# Mutating a minibinder against a ribbon-helix-helix antitoxin

The target was a ribbon-helix-helix domain protein from Eubacteriales, the antitoxin component of a toxin-antitoxin system.

Target sequence: MVKDAYDMFFKNISMQFHDDSLVNALVEDAEELAKYGEKRVALENFLENVLANEVTISKEAVTLAEKAFSDAPNDYDIEIINELKKTDVT

Starting binder: SRASVERKFRRFRNLMEELEDFLPQAKRYYRETDDDDLRRKLEDVIDEAREKIEDLKRFANEDNIQEIIDDAMKLYKKILPVLYEFRESQ

This is the structural model for those sequences.
Amino acid sequence: MVKDAYDMFFKNISMQFHDDSLVNALVEDAEELAKYGEKRVALENFLENVLANEVTISKEAVTLAEKAFSDAPNDYDIEIINELKKTDVT
Amino acid sequence: SRASVERKFRRFRNLMEELEDFLPQAKRYYRETDDDDLRRKLEDVIDEAREKIEDLKRFANEDNIQEIIDDAMKLYKKILPVLYEFRESQ
Repeated sequence: MVKDAYDMFFKNISMQFHDDSLVNALVEDAEELAKYGEKRVALENFLENVLANEVTISKEAVTLAEKAFSDAPNDYDIEIINELKKTDVT
Repeated sequence: SRASVERKFRRFRNLMEELEDFLPQAKRYYRETDDDDLRRKLEDVIDEAREKIEDLKRFANEDNIQEIIDDAMKLYKKILPVLYEFRESQ
């Protein structure tokens, strides 16, 4: 996983949603998984919950998530990024 | 939606593969550790993982796939701290 992009992704999320209790809970869950060295699963789980809860993240955040996966994306990573791009309205 | 269900099955398959990869790691750590408390924790998560992985695969279907993923994540969160404890002890 591209660690700089991962960190920038969650910084972007925290700045956008700093007062949102739902998103903060999702971020805390991702931080726990990352603590044990599982940043890929943390980001995958976070993004699935973003879609399930209909949270709209920025185009910049989607680009950062795509970059974070870019060193070794699996089929799920590709699919969830494509789904997030469909929900990104400009 | 059909696309959402298919994405969730990809997520589930990837989670099952990771959980199955944890088993030989946990078994190796079980044999290598000289900490009796950690050995017991490893035995407990190995036993639970073996049983739960089989059950999750057997019962997963289109109607319950999200609940199955949530249960897989619960198992994942039980195993990770134990593996991390061994790695930190080295």

Every structure and binding outcome described here came from computation, not from experiment.

## Round 1: R7M and F22L

In binder helix 1, Arg7 formed a salt bridge with target Glu48 and lay against Tyr76, Glu79 and Ile80, while Phe22 grazed target Glu38. The modelled interaction got weaker, and the starting binder remained the working design. Met7 kept only target Glu79 and Ile80, and Leu22 had no stable partner. Removing a positive charge from this acidic patch probably hurt, even though binder Arg11 took over the salt bridge.

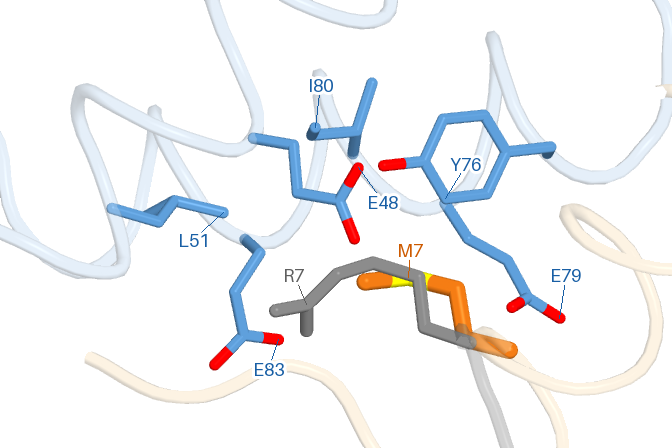
R7M near target Glu48, Tyr76, Glu79 and Ile80, with the old side chain gray, the new one orange and target residues blue. In every panel, a dashed line is a polar contact in that particular model; the text follows the consensus of the predictions, so the two can differ.

## Round 2: K77Q and Y84I

In binder helix 3, Lys77 paired with target Asp29 and touched Leu33, while Tyr84 rested on target Tyr36. The mutations were predicted to destabilize the complex greatly and were dropped. Gln77 still met target Leu33, and Ile84 still met target Tyr36. An unreplaced salt bridge, the loss of an aromatic ring, or both may have been responsible.

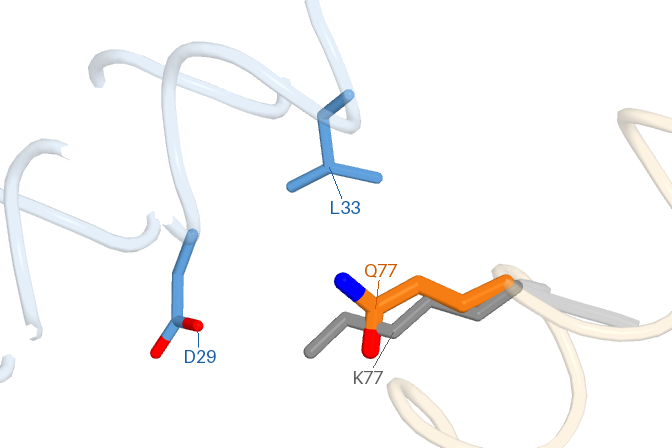
K77Q beside target Asp29 and Leu33.

## Round 3: R7K and L80M

Binder Arg7 bridged to target Glu48, and Leu80 in helix 3 contacted target Tyr36 and Glu38. The modelled interaction became much weaker, so neither mutation was kept. Lys7 paired with target Glu48 and Glu83 but lost Ile80, while Met80 exchanged target Glu38 for Gly37. Charge alone may not substitute for arginine's shape, although Met80 could equally have been at fault.

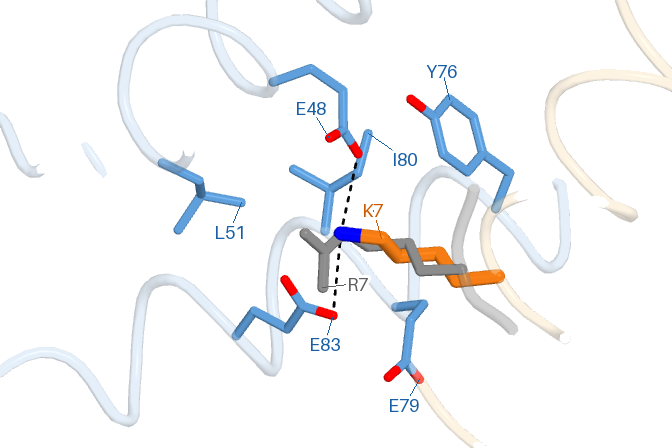
R7K with target Glu48, Tyr76, Glu79, Ile80 and Glu83.

## Round 4: K8L, K77Y and Y84H

Lys8 in binder helix 1 scarcely reached target Glu48, Lys77 paired with target Asp29, and Tyr84 lay on target Tyr36. This combination was predicted to stabilize the complex and became the working design. Leu8 settled against target Glu48, and His84 retained target Tyr36. Tyr77 hydrogen-bonded to the backbone of target Asp29 and covered Glu32 and Leu33. Broader packing plausibly outweighed losing the salt bridge and the hydrogen bond from binder Tyr76 to target Glu38.

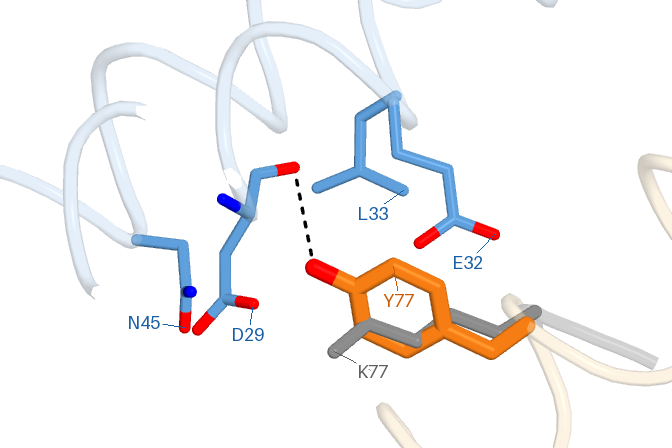
K77Y among target Asp29, Glu32 and Leu33.

## Round 5: Y76W and P81F

On binder helix 3, Tyr76 touched target Val41 and Pro81 touched target Tyr36. A large predicted destabilization ruled the pair out. Both new rings kept those partners, and Trp76 added target Leu33, but binder Arg7 left target Tyr76, Glu79 and Ile80. Extra bulk on helix 3 may have disturbed the seating of helix 1.

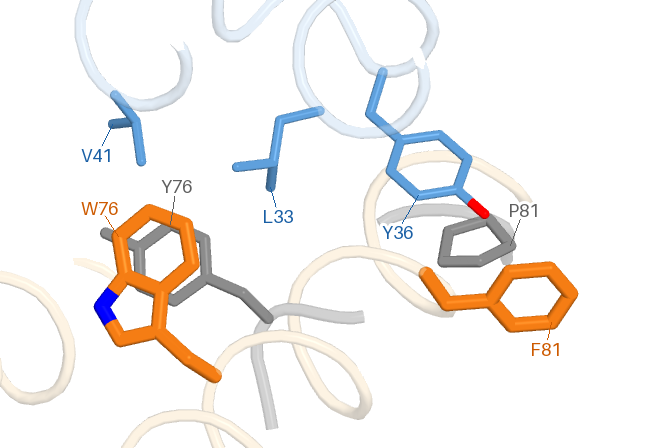
Y76W and P81F with target Leu33, Tyr36 and Val41.

## Round 6: R11F, Y77L and H84D

Arg11 in binder helix 1 hydrogen-bonded to target Asn45, Tyr77 bonded to the target Asp29 backbone, and His84 met target Tyr36. The modelled interaction weakened sharply, and the variant was discarded. It could not be placed reliably on the target, so contacts offered no explanation. Adding aspartate opposite an acidic surface was one possible cause.

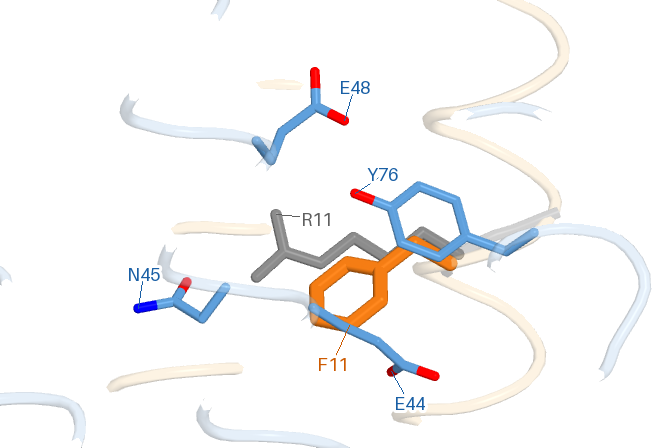
R11F, overlaid on the earlier design's pose, with target Glu44, Asn45, Glu48 and Tyr76.

## Round 7: R13K, E18R and F22Y

Along binder helix 1, Arg13 paired with target Asp75, Glu18 sat near the like-charged target Glu38, and Phe22 touched that same glutamate. Predicted stability was essentially unchanged, and the working design stood. Arg18 bridged to target Glu44 but approached target Arg40, Tyr22 hydrogen-bonded to target Glu38, and Lys13 made no lasting contact. With hydrogen bonds also lost elsewhere, gains and losses seemingly cancelled.

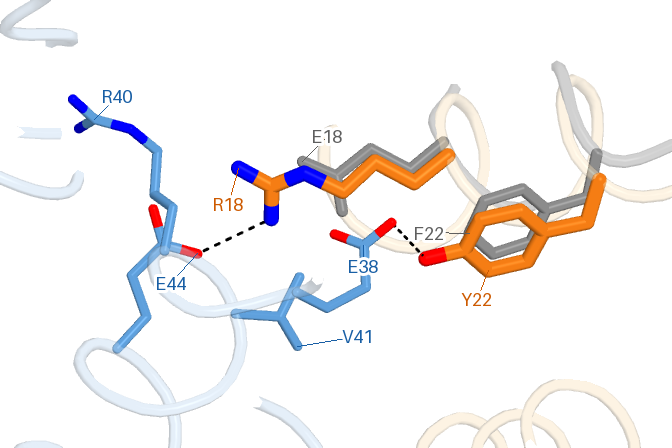
E18R and F22Y near target Glu38, Arg40, Val41 and Glu44.

## Round 8: M73I and Y77L

Met73 in binder helix 3 spanned target Leu33, Val41 and Asn45, while Tyr77 bonded to the target Asp29 backbone. The pair was predicted to destabilize the complex and was set aside. Ile73 reached only target Leu33, and Leu77 preserved the packing but lacked a hydroxyl for the hydrogen bond. Shorter reach at either position was a likely cost.

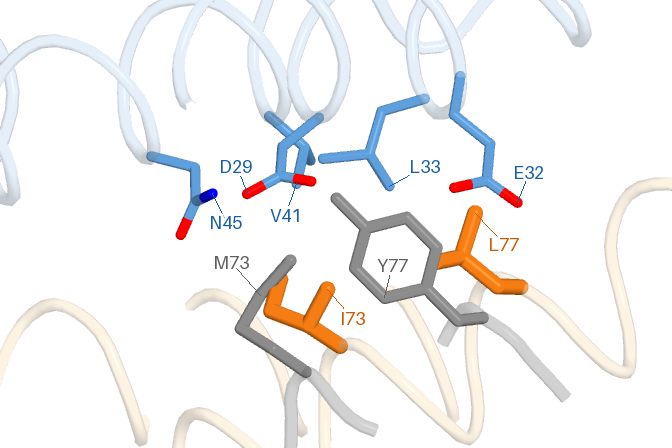
Y77L and M73I with target Asp29, Glu32, Leu33, Val41 and Asn45.

## Round 9: R10Y and F22L

Arg10 in binder helix 1 formed a salt bridge with target Asp75, and Phe22 leaned on target Glu38. The result was a weaker modelled interaction, leaving the working design as it was. Tyr10 lay across target Asp75, Tyr76 and Glu79, while Leu22 only brushed target Glu38. Binder Met73 lost target Leu33 and Asn45, suggesting that the new packing came at a price elsewhere.

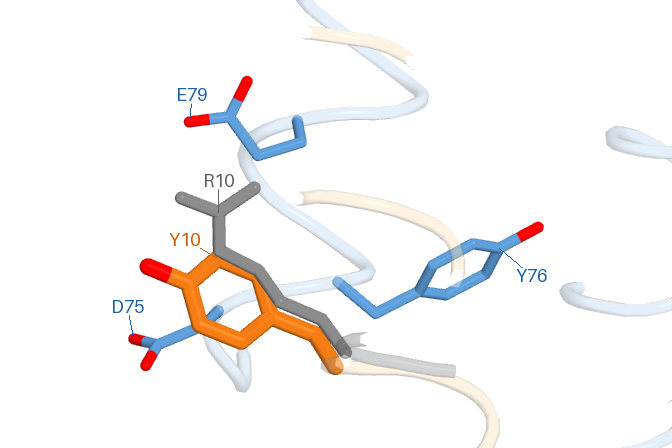
R10Y beside target Asp75, Tyr76 and Glu79.

## Round 10: R10I and D70Q

Binder Arg10 still paired with target Asp75, whereas Asp70 in helix 3 had no consistent partner. The modelled interaction got stronger, and both mutations were carried forward. Ile10 fitted against target Asp75 and Tyr76, and Gln70 remained unengaged. Compact hydrophobic packing may have helped, as may removing a negative charge near an acidic target; the two were not separated.

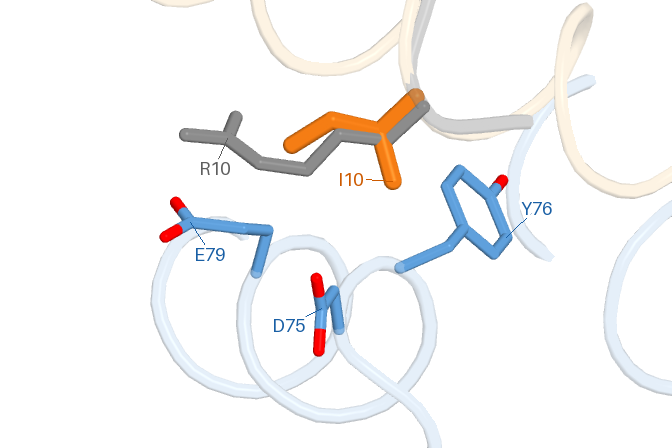
R10I beside target Asp75, Tyr76 and Glu79.

## Round 11: R11E and E18K

Binder Arg11 contacted target Asn45 and Tyr76, and Glu18 now lay near target Glu44. Reversing both charges was predicted to destabilize the complex severely, and neither was retained. Lys18 paired with target Glu38, but Glu11 sat beside target Glu48. Repulsion there probably outweighed a new hydrogen bond to target Tyr76, and binder Leu8, Ile10 and Arg13 also lost contacts.

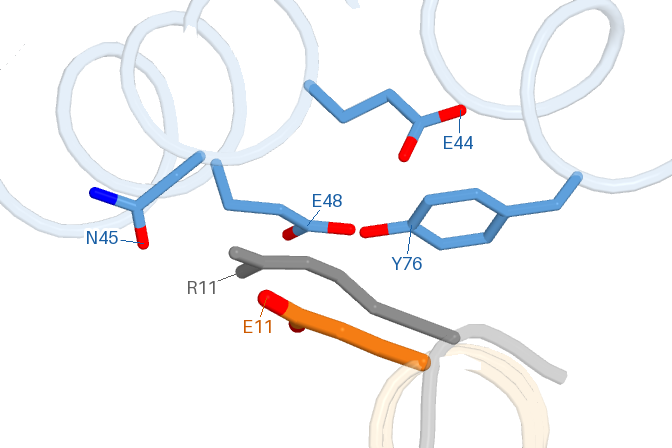
R11E among target Glu44, Asn45, Glu48 and Tyr76.

## Round 12: R7Q, F22L and R87K

Binder Arg7 held its salt bridge to target Glu48, while Phe22 and Arg87 (helix 3) skimmed target Glu38 and Tyr36, respectively. The modelled interaction came out far weaker, and the set was rejected. Gln7 hydrogen-bonded to target Glu79 but lost Glu48 and Ile80. Leu22 and Lys87 made little or no contact, which pointed to position 7 without isolating it.

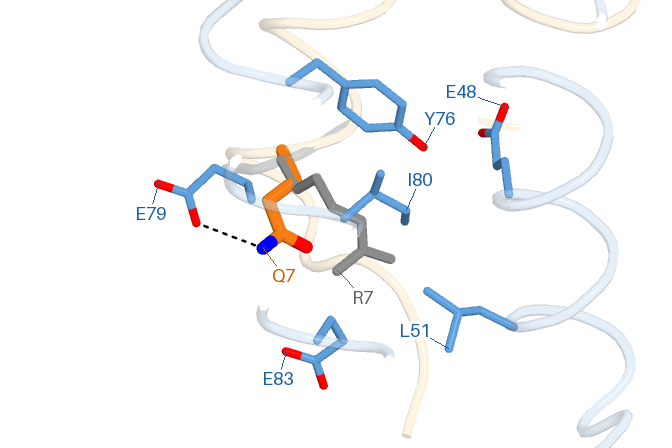
R7Q with target Glu48, Tyr76, Glu79 and Ile80.

## Round 13: R7L, R13L and P81E

Binder Arg7 and Arg13 paired with target Glu48 and Asp75, respectively, and Pro81 sat on target Tyr36. Predicted stability fell steeply, so the working design stayed. Leu7 preserved the arginine's packing, but neither leucine could form a salt bridge, and Glu81 hardly reached target Tyr36. All three mutations made the binder more negative, probably a poor match for this surface.

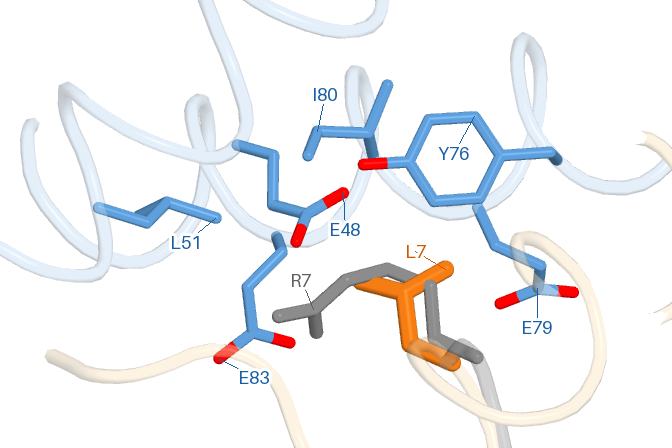
R7L with target Glu48, Tyr76, Glu79 and Ile80.

## Round 14: N14L, P81W and H84D

Asn14 in binder helix 1 lightly touched target Asn74 and Tyr76, while binder Pro81 and His84 shared target Tyr36. The trio was predicted to destabilize the complex greatly and was abandoned. No trustworthy pose emerged to explain why. H84D had also appeared in round 6, and a large ring at position 81 in round 5, making both suspects.

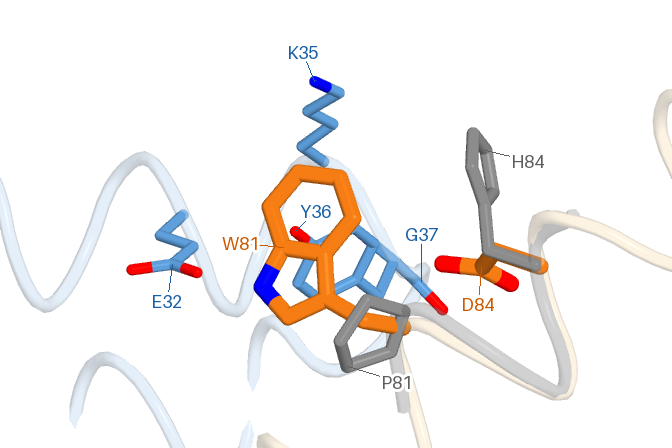
P81W and H84D, overlaid on the earlier design's pose, with target Glu32, Lys35, Tyr36 and Gly37.

## Round 15: R11M and Q66Y

Binder Arg11 hydrogen-bonded to target Asn45 and touched target Tyr76, while Gln66 in helix 3 made no persistent contact. The modelled interaction strengthened, and both mutations entered the working design. Met11 lay along target Glu44, Asn45 and Tyr76. Tyr66 reached target Glu48 and Ala52 and hydrogen-bonded to Asn49, while binder Gln70 took up a hydrogen bond to target Asn45. The pair probably helped by widening the interface while keeping that asparagine bonded.

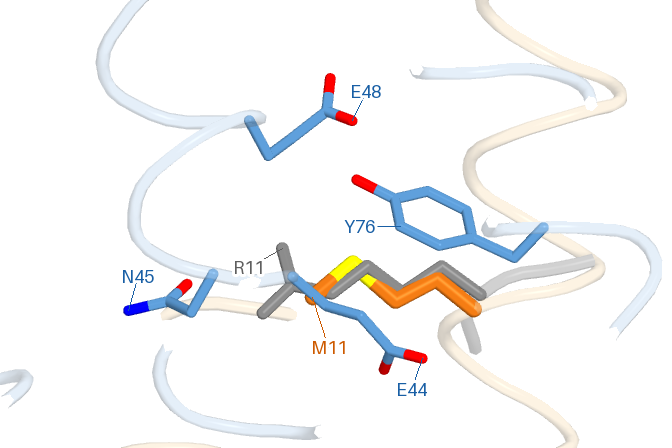
R11M among target Glu44, Asn45, Glu48 and Tyr76.

## Round 16: E18Q and Y76T

Binder Glu18 sat near target Glu38, and binder Tyr76 covered target Leu33 and Val41. These mutations left the modelled interaction much weaker and were not adopted. Gln18 touched target Val41, but Thr76 only grazed target Leu33. The binder shifted, and its Arg7 lost its packing despite gaining a salt bridge to target Glu79. Threonine was perhaps too small to support helix 3 on the hydrophobic patch.

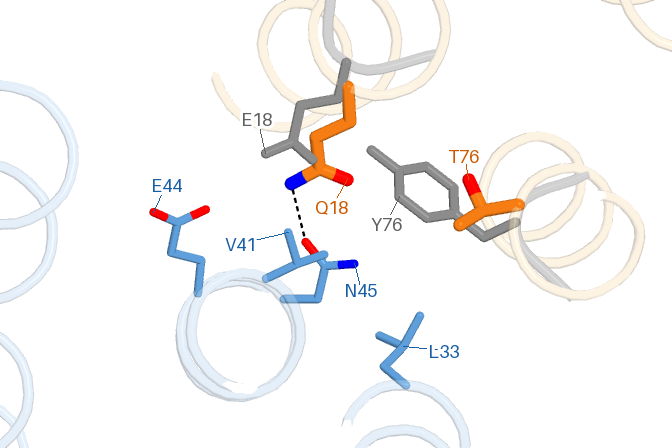
E18Q and Y76T, with the old binder overlaid on the new pose, near target Leu33, Val41, Glu44 and Asn45.

## The final design

The best design came from round 15 and carried K8L, R10I, R11M, Q66Y, D70Q, K77Y and Y84H. Its interface was confidently modelled, and its predicted interaction was far stronger than the starting binder's.

Final sequence: SRASVERLFIMFRNLMEELEDFLPQAKRYYRETDDDDLRRKLEDVIDEAREKIEDLKRFANEDNIYEIIQDAMKLYYKILPVLHEFRESQ

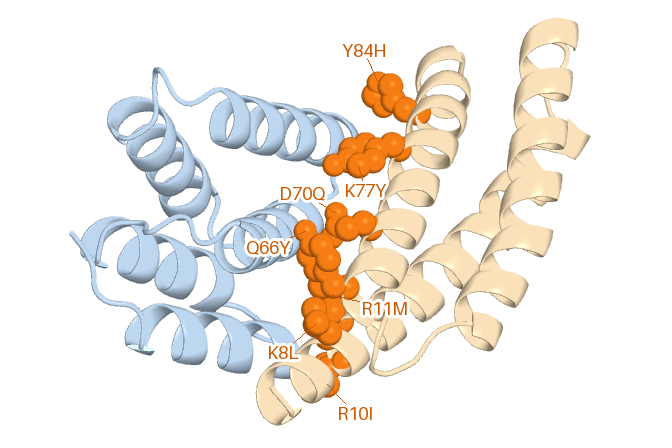
The whole final complex, with the target pale blue, the binder pale orange and side chains that differ from the start as orange spheres.

## What this target wants from a binder

The predictions favored packing across an acidic surface, supported by a few polar anchors. On binder helix 1, they favored arginine at position 7, which combined a salt bridge to target Glu48 with packing on target Tyr76, Glu79 and Ile80. Every variant replacing it fared worse. Beside it, hydrophobic Leu8, Ile10 and Met11 suited the site despite the surrounding charges.

On binder helix 3, the predictions favored tyrosines at 66 and 77 that both packed and hydrogen-bonded, along with a neutral amide at 70. Long Met73 and aromatic Tyr76 covered target Leu33 and Val41, while binder Leu80, Pro81 and His84 gathered around target Tyr36.

They disfavored variants with acidic residues at binder positions 11, 81 or 84, large rings at 81, or shorter side chains at 73, 76 or 77. Because mutations always came in groups, each single-position preference remained an inference.